The bacterial preprotein translocase subunit SecB poses a problem of mixed chemistry. Its helices and strands present aliphatic and aromatic side chains alongside charged and polar groups. A binder must cover the nonpolar surface while leaving those groups either a partner or access to water.

The target sequence is: MQSASFSIINYQFDEVYINLHNYKEGDLGILFTTKGVFQKDKKVFELIFSVSLQHENTEPFVRINCKGLFEFKNVETIEDIPDFFYKNSIAILFPYVRAYISLVTTQANVPGIILPTYNLSSLEEKLRNNTTEA

The starting design, an 86-residue minibinder, is: GIEVEHDFDDINEQFFQRLREYLQDALEILEDLEDEYDEEELEQFLKQAAKFFFRLHFGPEVELEVDVEVGENRRVVRVRRLNENQ

All structures and outcomes here are computed, so the rankings reflect predictions and not measured affinities.

## Round 1

L30M and L33Y together score below the starting design. In the binder's first helix, L30 lies against target K87, N88 and A91, and methionine gives up N88. L33 nestles among target K87, I90 and L120, whereas tyrosine reaches only L120 and S121. The branched leucines may fit this surface more closely, and both stay.

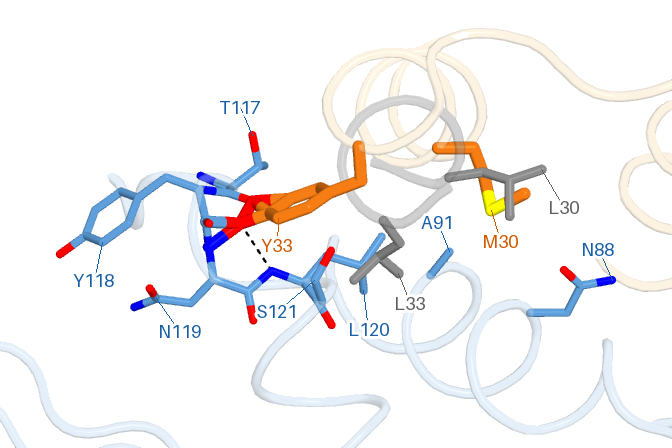
L33Y and L30M, with old side chains gray, new ones orange, and target residues including N88, A91, L120 and S121 blue. The close-ups each come from a single predicted structure, whose polar contacts are dashed; only those that persist from model to model count as bonds in the text.

## Round 2

With A26E and F52I, the design comes out far behind in the prediction. Binder A26 grazes target A91 and P95, while F52, in the second helix, covers target I8, Y11, I92 and Y96. A carboxylate may be costly beside nonpolar surface, but the model cannot place this variant reliably, so the cause is uncertain.

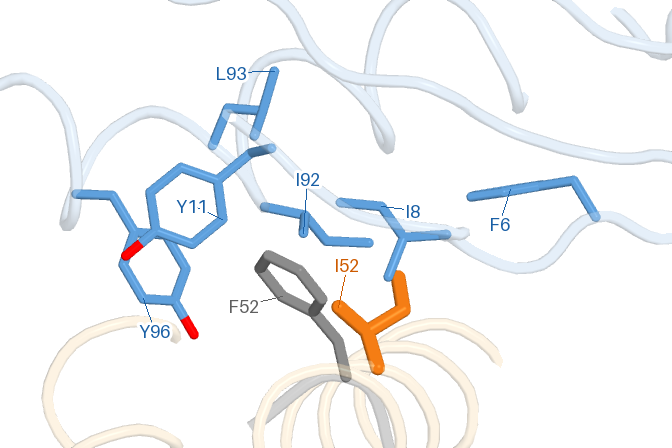
F52I beside target I8, Y11, I92 and Y96.

## Round 3

Predicted affinity decreases with Y22I, A26Y and I29M. Binder Y22 rests on target P95 and Y96 and hydrogen-bonds to the I92 backbone, while isoleucine hardly reaches the surface. The new Y26 takes over that bond, but the binder shifts: M29 loses target P95, and D25 loses both P95 and its salt bridge to target R98. Relocating the ring may disturb its neighbours.

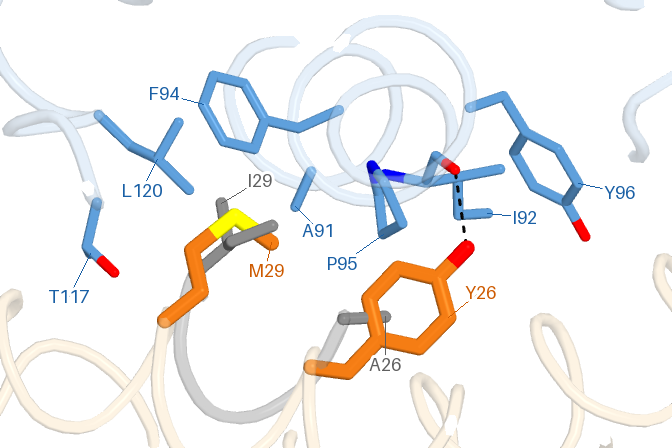
I29M and A26Y near target A91, I92, F94 and P95.

## Round 4

Y22V, D25W and L33E score far below the starting design. Valine forfeits the bond to target I92, and tryptophan lies against target R98 without pairing its charge. E33 hydrogen-bonds to target S121 and the L120 backbone but leaves K87 and I90. The new polar bonds apparently cannot repay the combined losses.

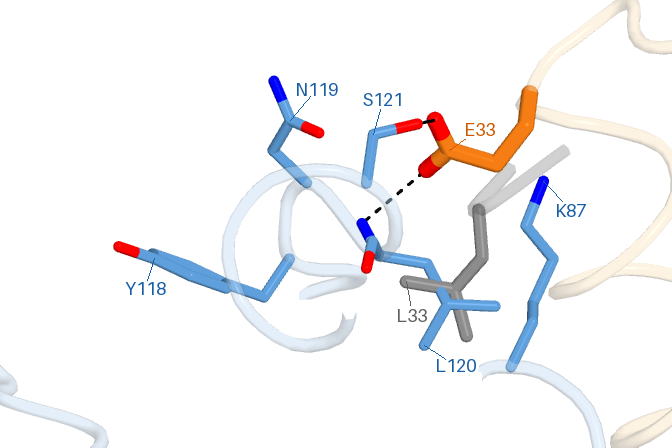
L33E near target K87, L120 and S121, with the old binder laid onto the new pose.

## Round 5

L30M with E34L is less likely to bind, by the model. Leucine at binder loop position 34 keeps contact with target K87 and removes a negative charge near target E124. M30, however, retains only A91 of its three target partners, which may outweigh that relief.

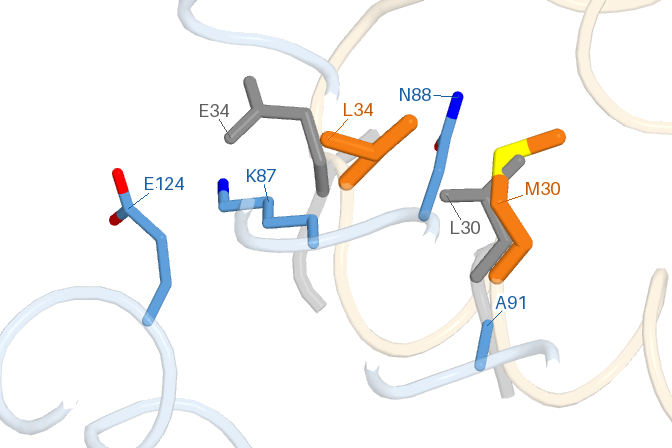
L30M and E34L beside target K87, N88, A91 and E124.

## Round 6

The combination Y22F, D25Y and L33M comes out behind in the prediction. Packing partners are largely preserved, but F22 lacks the hydroxyl that bonds to target I92, and Y25 replaces the salt bridge to target R98 with a hydrogen bond and packing. These polar losses are plausible causes, though neither is isolated.

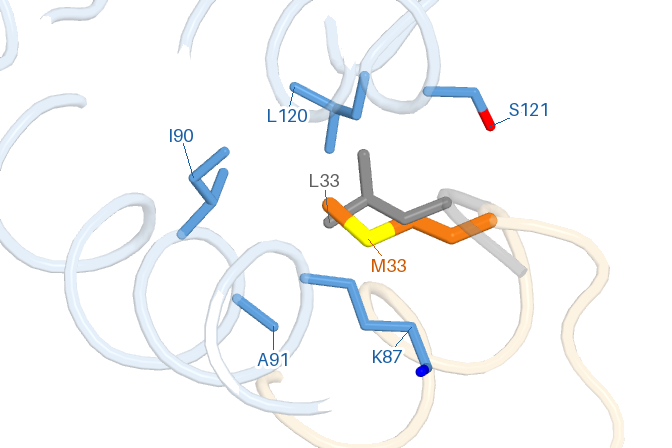
L33M among target K87, I90, A91 and L120.

## Round 7

L33F, F52Y and L56F score below the start, which remains the best design so far. F33 trades target I90 for S121. On the binder's second helix, Y52 and F56 both reach target N10, but position 56 loses Y96. The added bulk seems to redirect contacts without improving the fit.

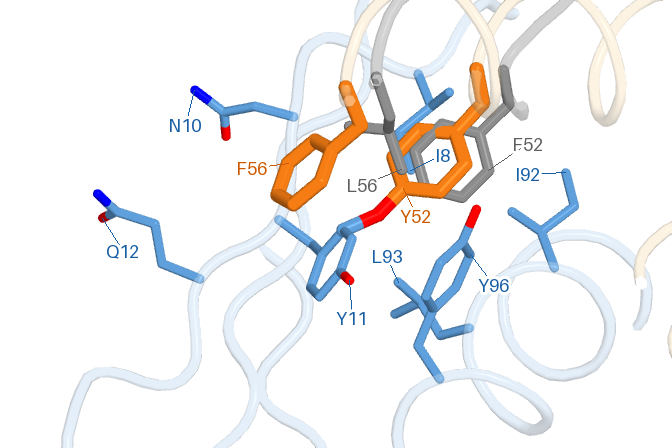
F52Y and L56F near target I8, N10, Y11 and Y96.

## Round 8

Predicted affinity decreases sharply with I29V and A49K. Binder I29 covers target A91, F94 and P95, and A49 sits just within reach of target I92. A long, charged lysine may be hard to accommodate there, but no dependable structure emerges to test that idea.

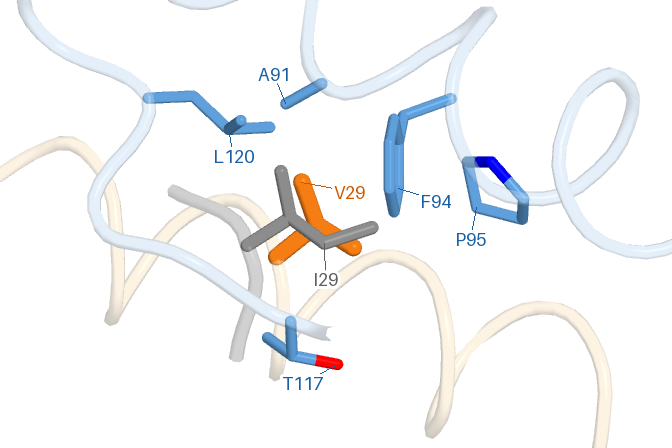
I29V beside target A91, F94 and P95.

## Round 9

L30F and D32A score above the start, and both are carried forward. F30 only brushes the leucine's former partners, and A32 gives up a hydrogen bond to target T117, so local contacts do not explain the gain. It may arise elsewhere: binder E28 replaces D25 as the partner of target R98 and touches T117, while binder Q44 meets target F84.

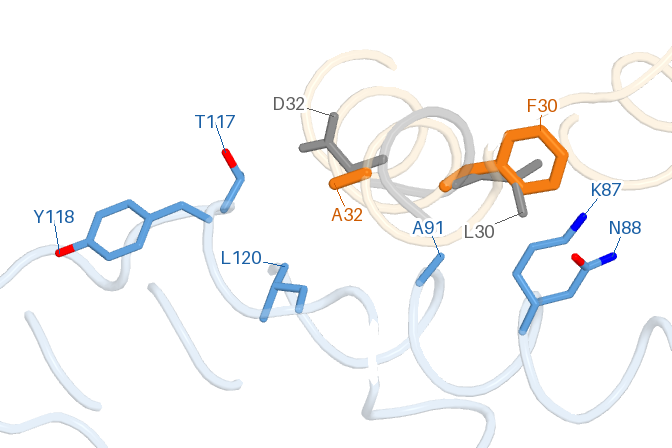
L30F and D32A near target K87, N88, A91 and T117.

## Round 10

With Q24E and E34D, predicted affinity increases, giving a new best design so far. Binder position 24 has no lasting target contact in either form. The shorter D34 exchanges a salt bridge to target K87 for a backbone hydrogen bond, though its charge lies near target E124. The loop may sit more favorably, but Q24E could also contribute.

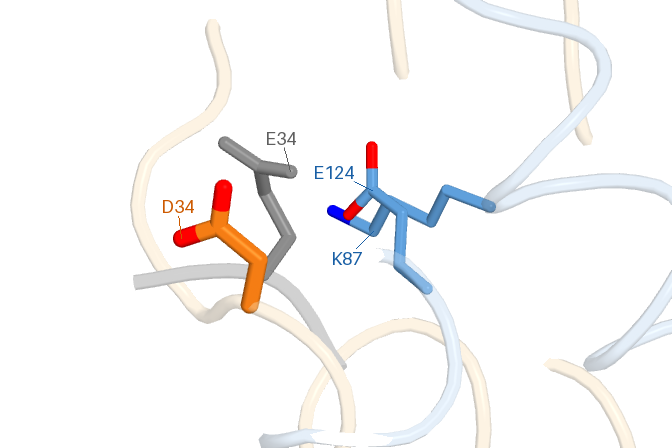
E34D with target K87 and E124.

## Round 11

Q44E and F45Q come out far behind the best design so far in the prediction. E44 still touches target F84. F45 spans target N88, A91 and I92, but glutamine keeps only N88, and binder Q48 loses its hydrogen bond to that residue. Uncovering the nonpolar patch is the likelier cost.

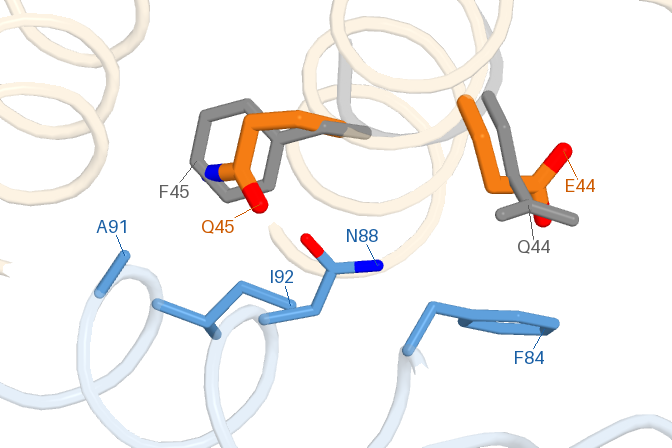
F45Q and Q44E beside target F84, N88, A91 and I92.

## Round 12

The model finds E28K with F30L less likely to bind. K28 loses target R98 and T117, as might be expected when a positive charge faces arginine. L30 regains its original packing, but the backbone bonds from binder positions 30 and 34 to target K87 disappear. Replacement salt bridges from binder D25 and D34 apparently do not compensate.

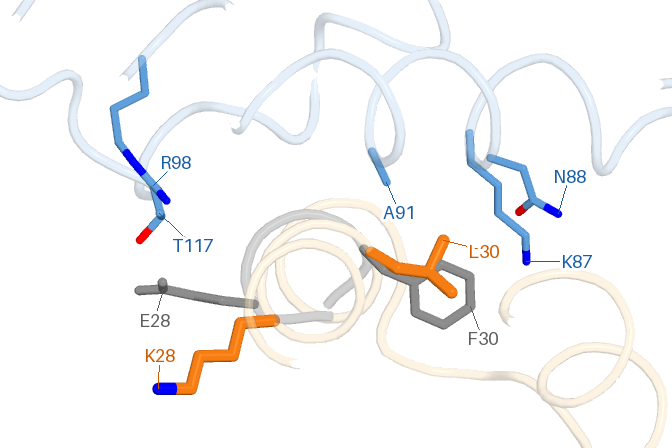
F30L and E28K near target K87, N88, R98 and T117.

## Round 13

I29V, Q44E and F52A score above the best design so far, and all three are kept. Each sheds target contacts: V29 leaves T117 and L120, E44 leaves F84, and A52 retains only I92. Meanwhile binder D25, F30 and L56 gain target R98, N88 and I8, respectively, so smaller side chains may let the helices settle. The result also points toward A49K and F45Q as the liabilities in rounds 8 and 11, although the backgrounds differ.

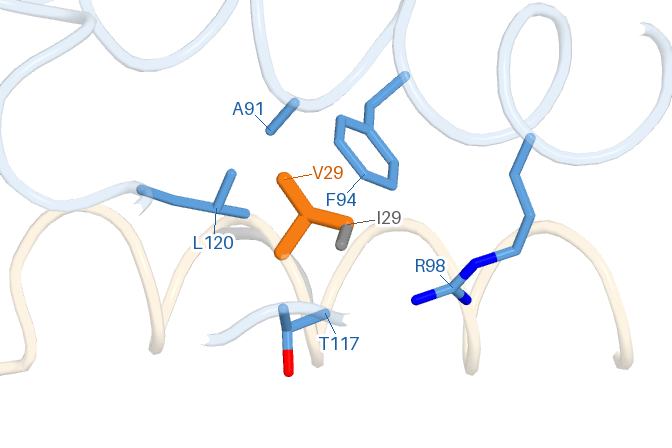
I29V among target A91, F94, T117 and L120.

## Round 14

Predicted affinity decreases with A32S, D34S and L56R. S32 only skims target T117, and although S34 hydrogen-bonds to target K87, binder F30 loses its own bond there. R56 bonds to target Y11 but abandons I8 and N10, suggesting that leucine suits this strand surface better.

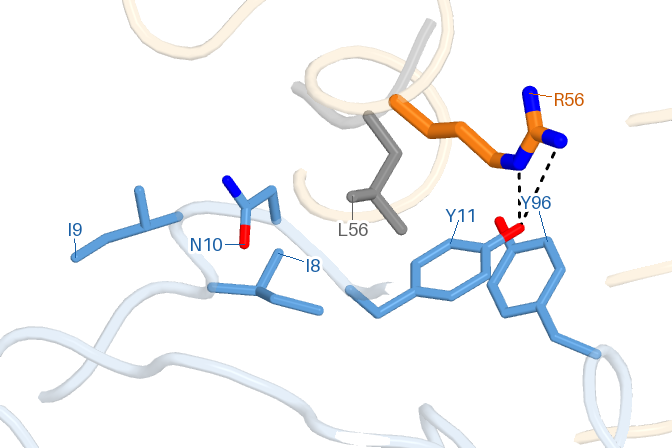
L56R beside target I8, N10, Y11 and Y96.

## Round 15

F30Q and F45W come out behind in the prediction. Tryptophan adds contact with target I92, and glutamine hydrogen-bonds to target N88. However, both backbone bonds to target K87 vanish, as does the bond from binder R55 to target S7, and these losses may dominate.

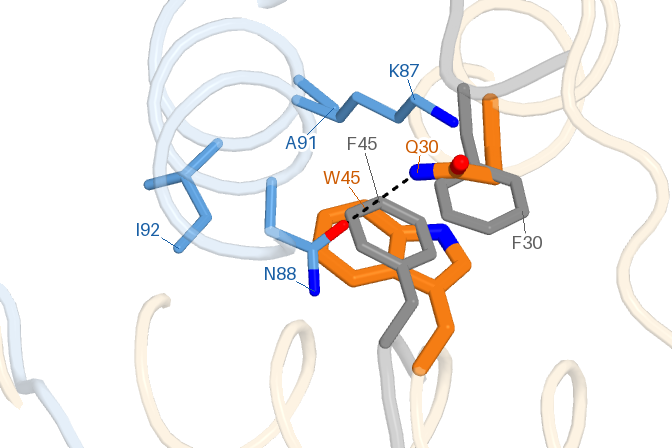
F45W and F30Q near target K87, N88, A91 and I92.

## Round 16

A32D and A52F, which restore two starting residues, score far below the best design so far. D32 bonds to the target backbone at N119 and L120, and F52 again covers target I8, Y11, I92 and Y96. Yet binder E28 loses its salt bridge to target R98, F30 its bond to target K87, and L56 its contact with target I8. Local gains seem to come at the expense of the wider fit.

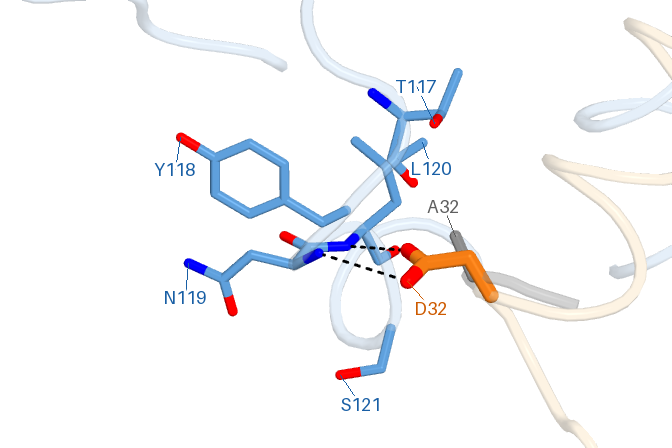
A32D beside target T117, Y118, N119 and L120.

## The resulting interface

The best design overall comes from round 13 and scores far above the start, with a confidently predicted interface. It carries Q24E, I29V, L30F, D32A, E34D, Q44E and F52A.

Its sequence is: GIEVEHDFDDINEQFFQRLREYLEDALEVFEALDDEYDEEELEEFLKQAAKAFFRLHFGPEVELEVDVEVGENRRVVRVRRLNENQ

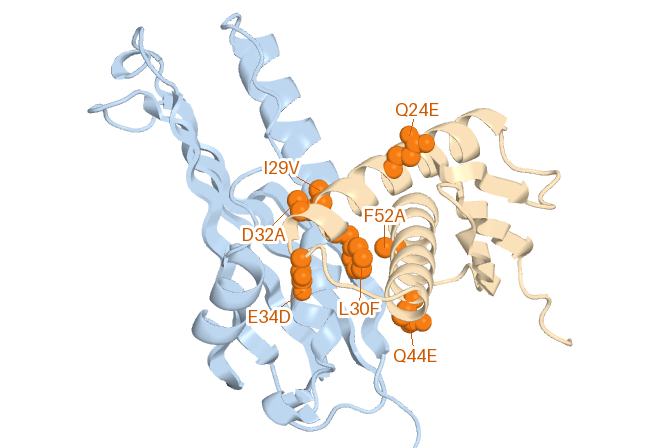
The final complex, with the target pale blue, the binder pale orange, and side chains that differ from the start as orange spheres.

Because every round combines edits, preferences at single positions remain inferences. The predictions favor a nonpolar binder face with Y22 on target P95 and Y96, V29 on target A91 and F94, L33 reaching target I90, F45 over target N88 and A91, and L56 against target I8 and Y11.

Around that face, they favor specific polar partners. The binder's Y22 hydroxyl meets the target I92 backbone, acidic D25 and E28 pair with target R98, and F30 and D34 make backbone bonds to target K87. Binder Q48 bonds to target N88, while R55 engages target S7, I8 and E71.

The predictions also favor keeping binder positions 26, 32, 49 and 52 as small as alanine. They argue against a positive charge at 28, polar replacements at 45 or 56, giving up Y22 or L33, and adding bulk that gains contacts in one place while displacing them in another.